The starting design is a 66-residue helical minibinder that rests mainly on its third helix against the target, a carboxypeptidase inhibitor from Obtectomera. Every structure and every effect on binding described here comes from computation, not experiment.

Starting design: QREEIIRRVIEIFRKHFGESKELYYYLSKMSERSFREYLQEILFALYDKGARKEEEEVLRFLRILQ

Target: MCSKNIVIVLCFIGLVKAYDDFKIIDSIQQEEPCTSRGGLCTIAADCPKDHLVEERGLCPSQRSRGVECCYGLSVKETRCEKRGGMCLPGKKPCGDVILFKEATDCPKDTKCCILVH

This is the structural model for those sequences.
């Protein structure tokens, strides 16, 4: 009894954690000091390596959350639509753009085609 | 105008990333939100290439579409 309940709880915790990541990303507001330089306000720890803008405080109202300006998308962003991609039928090739295999938001039997990661 | 932006983006893409026969089809079919997200991604890719003039152009396109 106890061992099966522990496994069920761990599975639910994993599903809730993935959902919570998207809620956190969507809660971050874009601020003009950052966007005017072409960046996006992002949790600094989630900014791709070497893409964090050197100047800090470009997202001034969200610094207490660890948010800074990033020249990249959060590494936790796996939604095709949020990465500027399209969900296409799985049998149709992406052509000469990139297949984003990590996409989590494309319907069954479709795949995500994007420019870059 | 979105169509003019699409054609300029294709020119920029060809110069820096290579030829893409499918790019016009993808860009013309995207929702406005997806198109803005795509422009943001190409802006990041141009930043990585050091293509500062084209980076500034794409940033202007993002401002027009807001």
């Amino acid at each position: 009894m106890c061992s099966k309940n522990i496994v069920i709880v761990l599975c639910f915790i994993g599903l809730v954690k993935a959902y919570d990541d998207f809620k956190i990303i969507d809660s971050i507001q874009q601020e003009e000091p950052c966007t005017s330089r072409g960046g996006l306000c992002t949790i600094a720890a989630d900014c791709p390596k070497d893409h964090l803008v050197e100047e800090r405080g470009l997202c001034p109202s969200q610094r207490s959350r660890g948010v800074e300006c990033c020249y990249g998308l959060s590494v936790k962003e796996t939604r095709c639509e949020k990465r500027g991609g399209m969900c296409l039928p799985g049998k149709k090739p992406c052509g000469d753009v990139i297949l984003f295999k990590e996409a989590t938001d494309c319907p069954k039997d479709t795949k995500c085609c994007i420019l870059v990661h | 105008q979105r169509e003019e932006i699409i054609r300029r983006v294709i020119e920029i893409f060809r110069k820096h990333f290579g030829e893409s026969k499918e790019l016009y089809y993808y860009l013309s079919k995207m929702s406005e939100r997806s198109f803005r997200e795509y422009l943001q991604e190409i802006l990041f890719a141009l930043y990585d290439k050091g293509a500062r003039k084209e980076e500034e152009e794409v940033l202007r396109f993002l401002r027009i579409l807001q």

From helix 3, the binder's Gln40, Glu41 and Phe44 cover a target surface built around Leu40, Tyr71 and Leu73. The binder's Tyr26, Met30 and Tyr38 meet a second nonpolar patch, including the target's Met86, Leu88 and Leu115. Each trial modifies the best design so far, called the reference, and is compared with it.

## Trial 1: R33K/F44N

The binder's Arg33 forms a salt bridge with the target's Glu81, close to the like-charged Lys82. The binder's Phe44 lies on the target's Leu40, Tyr71, Gly72 and Leu73. What happens with lysine and asparagine in their places?

Result: The variant ranks lower and cannot be placed reliably on the target. Losing the aromatic ring is a plausible cause, but the two substitutions cannot be separated.

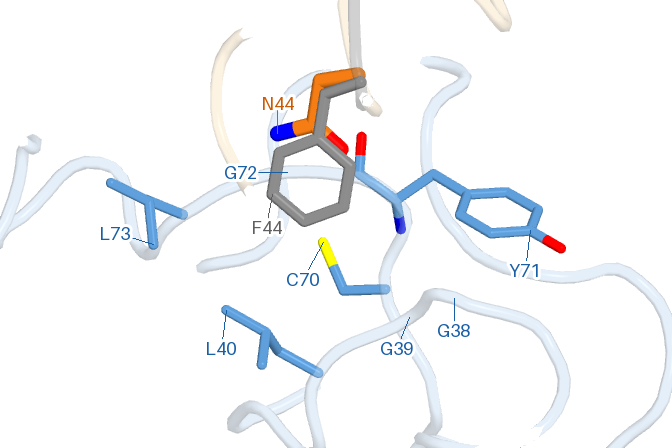
F44N, overlaid on the earlier pose near the target's Leu40, Tyr71 and Leu73, with the old side chain gray, the new one orange and target residues blue. Dashes in these pictures mark polar contacts in a single prediction; some don't hold up in repeat predictions, and the text doesn't count them.

## Trial 2: F44E

Can glutamate alone stand in for the binder's Phe44 on that same patch?

Result: Predicted affinity is lower, and the binding mode is uncertain. A carboxylate probably pays too much to shed its water against this largely nonpolar surface.

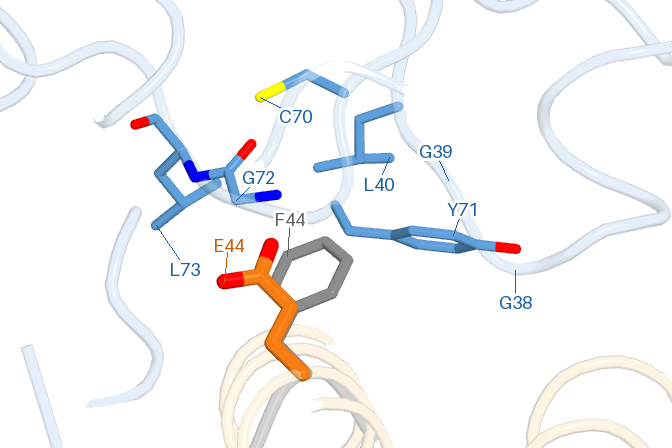
F44E, overlaid on the earlier pose beside the target's Leu40, Tyr71 and Leu73.

## Trial 3: D48P

The binder's Asp48, in helix 3, hydrogen-bonds to the target's His51. What does proline do here?

Result: The design ranks lower, with no dependable placement. Proline cannot keep that bond and may also distort the helix.

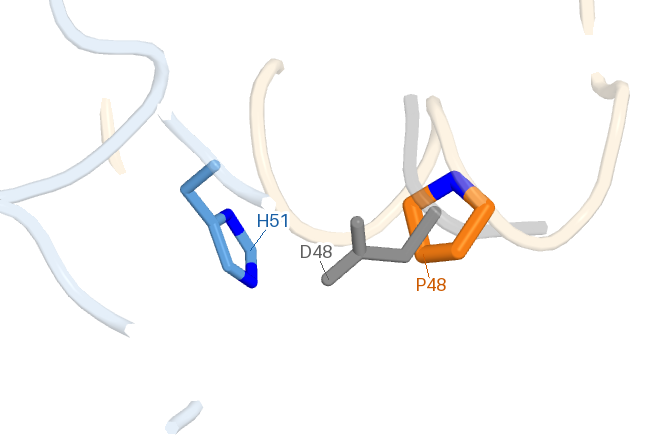
D48P beside the target's His51.

## Trial 4: L59Y

In helix 4, the binder's Leu59 only grazes the target from Thr35 to Gly38. How does the larger tyrosine fare?

Result: Predicted affinity is lower, and no clear arrangement emerges. The ring may be too bulky, though such faint contacts explain little.

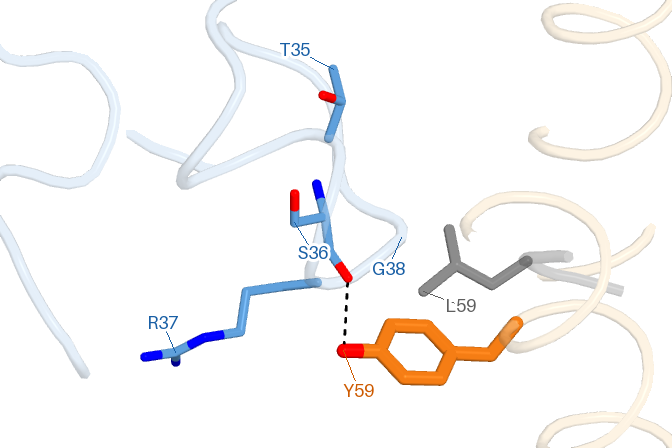
L59Y near the target's Thr35 through Gly38.

## Trial 5: S34H

In helix 3, the binder's Ser34 scarcely reaches the target's Glu81, Gly84 and Gly85. How does the larger histidine fare?

Result: It ranks higher and becomes the reference. His34 rests against the target's Glu81 and Gly84 and hydrogen-bonds to the Gly85 backbone, while the binder's Glu37 gains a salt bridge with the target's Lys82. The polar ring seems to span a gap that serine leaves open.

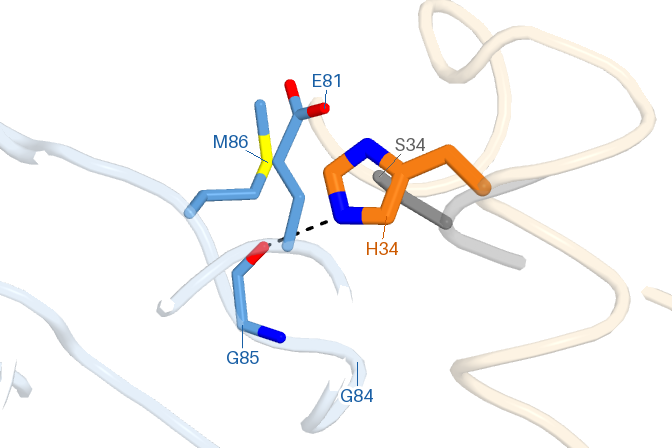
S34H with the target's Glu81, Gly84, Gly85 and Met86.

## Trial 6: Q40T

The binder's Gln40 hydrogen-bonds to the backbone of the target's Gly38 and leans on its Leu40. Can threonine, also polar, serve here?

Result: Predicted affinity is far lower, and the complex is poorly defined. Short, branched threonine probably lacks the reach for those contacts, and it suits helices less well.

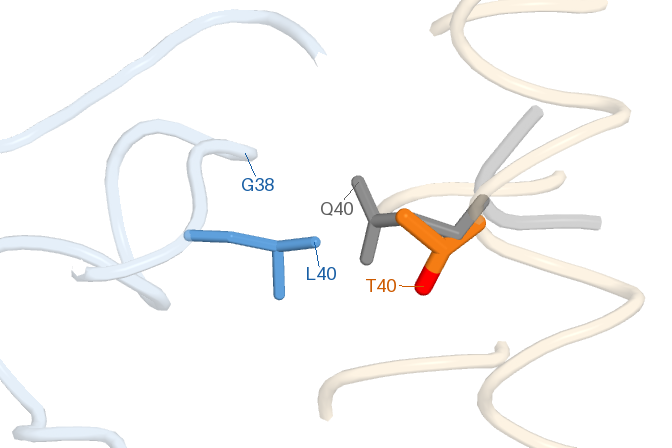
Q40T beside the target's Gly38 and Leu40.

## Trial 7: F13M

From helix 1, the binder's Phe13 touches the target's Leu115. What if a flexible methionine replaces the ring?

Result: The ranking is essentially unchanged, so the reference keeps Phe13. Met13 still meets the target's Leu115, suggesting that either nonpolar side chain will do. Elsewhere, the binder's Leu59 loses contact with the target's Gly38.

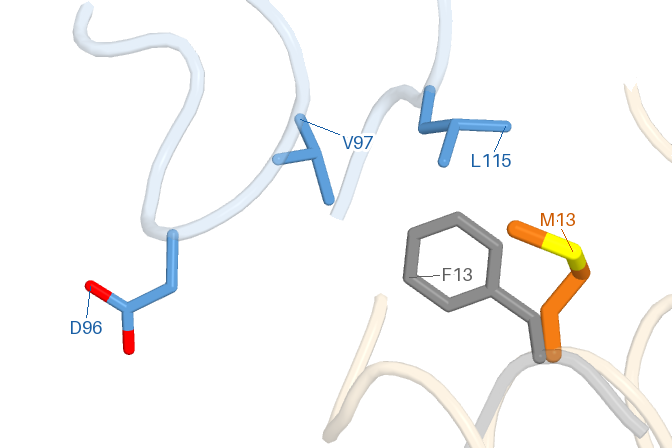
F13M with the target's Asp96, Val97 and Leu115.

## Trial 8: E22A

The binder's Glu22, in helix 2, forms a salt bridge with the target's Lys92. What comes of exchanging it for helix-friendly alanine?

Result: The variant ranks lower. Ala22 makes no lasting contact with the target, so the charge pair appears to contribute.

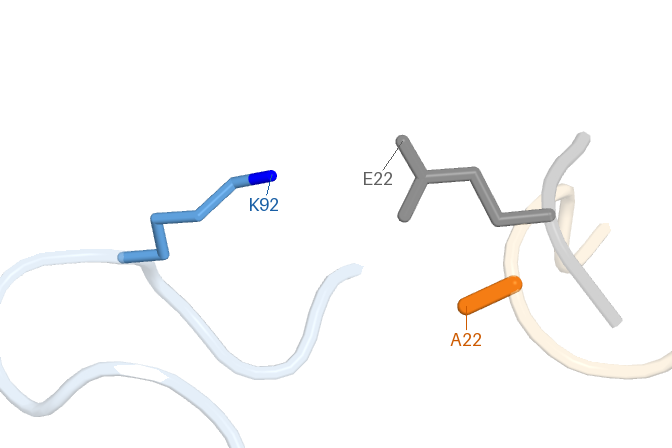
E22A opposite the target's Lys92.

## Trial 9: R63K

In the current reference, the binder's Arg63, in helix 4, just brushes the target's Ser36. Does lysine, with the same charge, change anything?

Result: Predicted affinity is higher, and R63K is carried forward. Lys63 sits against the target's Ser36 and hydrogen-bonds to its backbone, perhaps because a compact amine fits there more easily than arginine's broad tip.

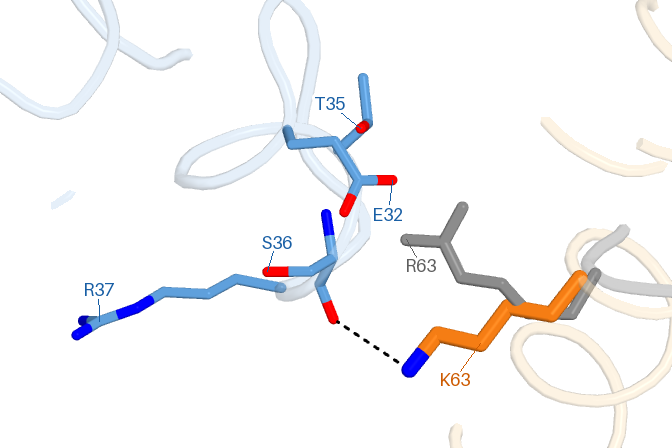
R63K near the target's Glu32, Thr35, Ser36 and Arg37.

## Trial 10: F44E/L59I

The binder's Phe44 still covers the patch around the target's Tyr71, and the binder's Leu59 contacts the target's Gly38. How do glutamate and isoleucine perform together?

Result: The pair ranks far lower, with no trustworthy model of the complex. F44E alone already ranks lower in trial 2, making it a likely contributor, but the share due to L59I is unknown.

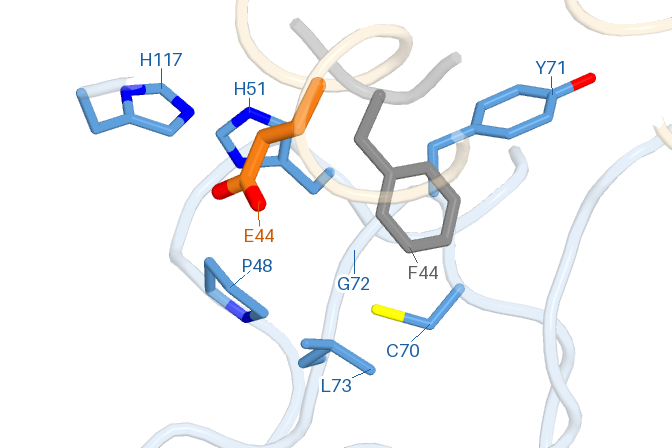
F44E among the target's Pro48, His51, Tyr71 and Leu73.

## Trial 11: F17N/E41D

The binder's Phe17, in helix 1, skims the target's His117, while the binder's Glu41 lies along the target's Leu73 and Arg83. What follows when they become asparagine and aspartate?

Result: Predicted affinity is far lower, and the binder's position is unresolved. Aspartate may be too short, or removing the ring may loosen the binder's fold; this trial cannot distinguish them.

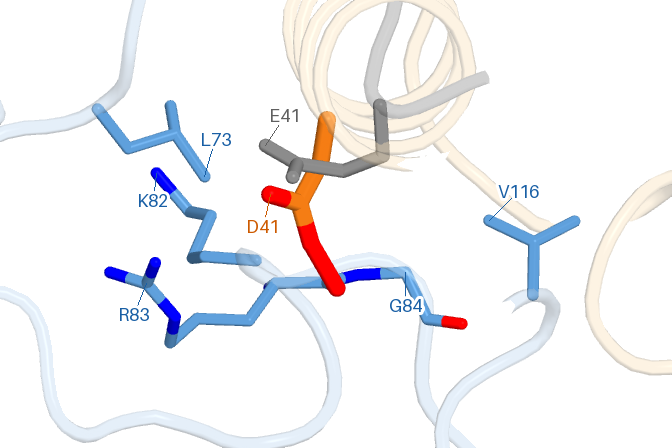
E41D near the target's Leu73, Lys82 and Arg83.

## Trial 12: Q40F/F44I

The binder's Gln40 contacts the target's Gly38 and Leu40. One helical turn away, the binder's Phe44 covers the target's Leu40 and Tyr71 through Leu73. What if position 40 takes the ring and position 44 takes isoleucine?

Result: The design ranks higher, and both substitutions enter the reference. Phe40 spreads over the target's Gly38, Gly39, Leu40, Tyr71, Gly72 and Leu73, while Ile44 meets the target's Pro48 and His51. The binder gains contacts at Phe13, His34 and Glu37 and loses others at Leu43, Tyr47 and Lys63. The new ring apparently takes over the old one's patch, although neither substitution can be credited alone.

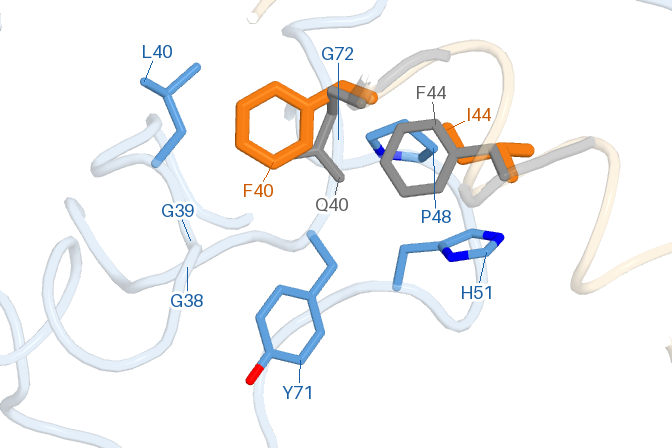
Q40F/F44I, with the old binder overlaid on the new pose near the target's Gly38, Leu40, Pro48, His51 and Tyr71.

## Trial 13: Y26R

The binder's Tyr26, in helix 2, rests on the target's Met86 and Leu88. Does arginine suit this spot?

Result: It ranks far lower, without a convincing bound arrangement. These nonpolar neighbors probably favor a ring and offer a charge little compensation.

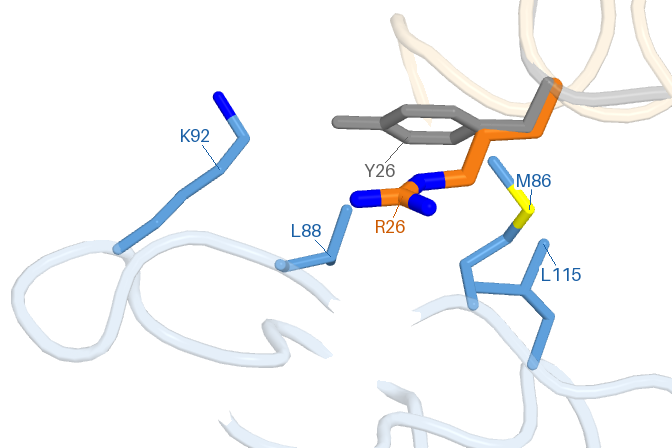
Y26R, overlaid on the earlier pose beside the target's Met86, Leu88, Lys92 and Leu115.

## Trial 14: Y38I

The binder's Tyr38, in helix 3, presses against the target's Leu115. Is isoleucine a suitable partner for that leucine?

Result: Predicted affinity is far lower, and how the variant sits is unclear. Being nonpolar seems insufficient here; tyrosine's length and flat face may matter.

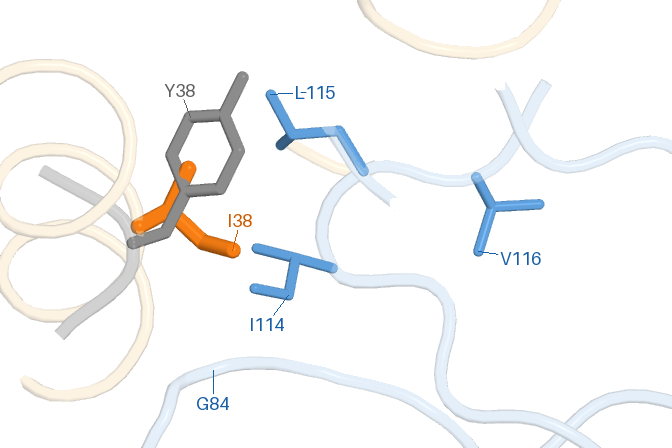
Y38I with the target's Gly84, Ile114, Leu115 and Val116.

## Trial 15: L43R

The binder's Leu43, in helix 3, now touches the target's Tyr71. What does arginine do in its place?

Result: Predicted affinity is higher, making this the new reference. Arg43 hydrogen-bonds to the target's His51 and Tyr71 backbone, and the binder's Ile42 gains contact with the target's Leu115. Arginine likely benefits from polar partners that leucine cannot use.

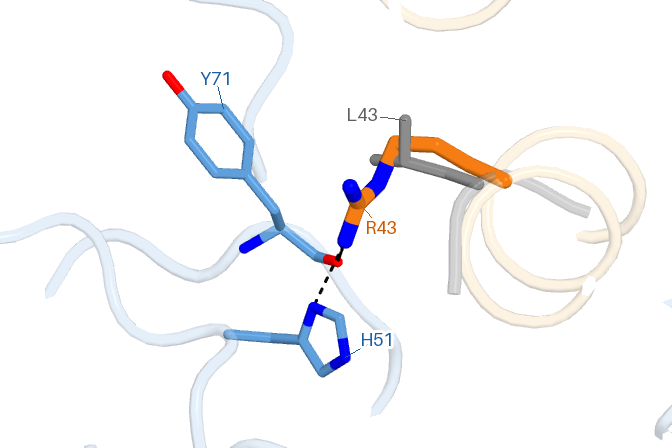
L43R beside the target's His51 and Tyr71.

## Trial 16: M30L

From a loop, the binder's Met30 lies against the target's Met86. Is the similarly sized leucine interchangeable with it?

Result: The variant ranks far lower and has no reliable placement. Leucine's branching may hinder a fit that flexible methionine allows, but the contacts do not explain so large a loss.

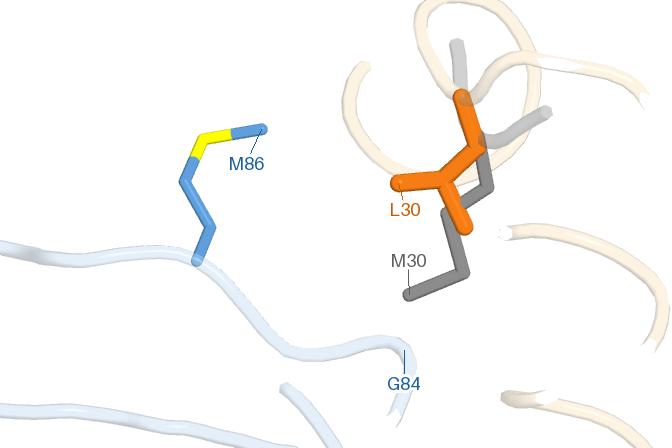
M30L near the target's Gly84 and Met86.

## Trial 17: I44Y

The binder's Ile44 contacts the target's Pro48 and His51. What happens when an aromatic ring returns here as tyrosine?

Result: Predicted affinity is far lower. Tyr44 keeps both partners, and the binder's Arg43 even adds packing against the target's Tyr71, so the contacts do not account for the drop. Possibly a second ring fits poorly once the binder's Phe40 occupies the neighboring patch.

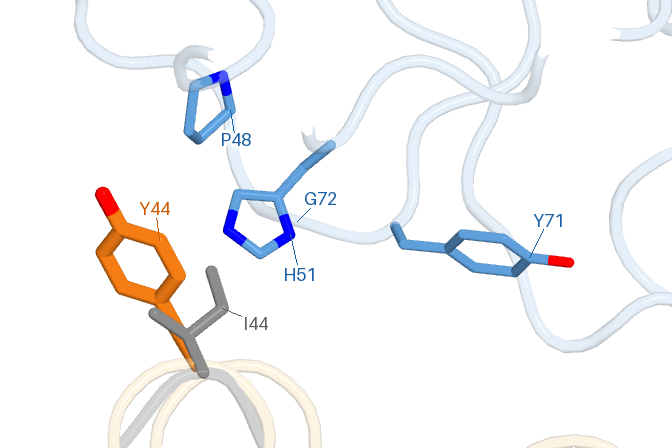
I44Y with the target's Pro48, His51, Tyr71 and Gly72.

## What this target wants

The best design carries S34H/Q40F/L43R/F44I/R63K. It ranks far higher than the start, and its interface is predicted with confidence.

Final design: QREEIIRRVIEIFRKHFGESKELYYYLSKMSERHFREYLFEIRIALYDKGARKEEEEVLRFLKILQ

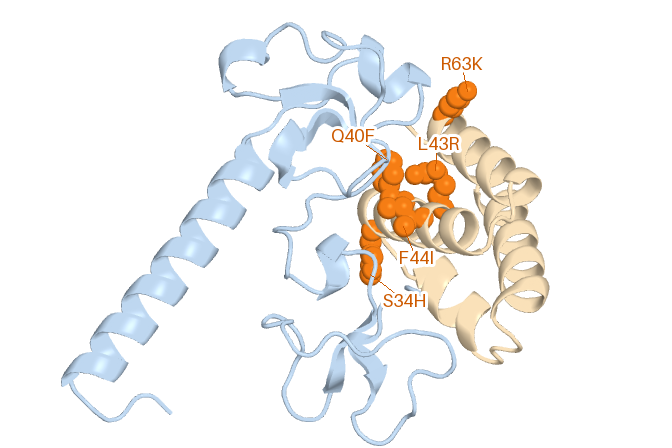
The whole final complex, with the target pale blue, the binder pale orange and side chains that differ from the start as orange spheres.

The predictions favor one aromatic ring on the target's surface around Leu40, Tyr71 and Leu73, best supplied here by the binder's Phe40 with Ile44 alongside. On the patch formed by the target's Met86, Leu88 and Leu115, they favor keeping the binder's Tyr26, Met30 and Tyr38, while position 13 accepts phenylalanine or methionine.

Around these patches, they favor polar side chains long enough to reach a partner: the binder's Glu22 for the target's Lys92, His34 for the target's Gly85 backbone, and Arg43 for the target's His51 and Tyr71 backbone. Lysine is preferred to arginine at binder position 63, though in the final model it lies against the target's Arg37 without its earlier hydrogen bond.

The predictions disfavor putting charge on the nonpolar patches, swapping in branched side chains at binder positions 30, 38 or 40, and introducing proline at 48, tyrosine at 59, or tyrosine at 44 beside Phe40.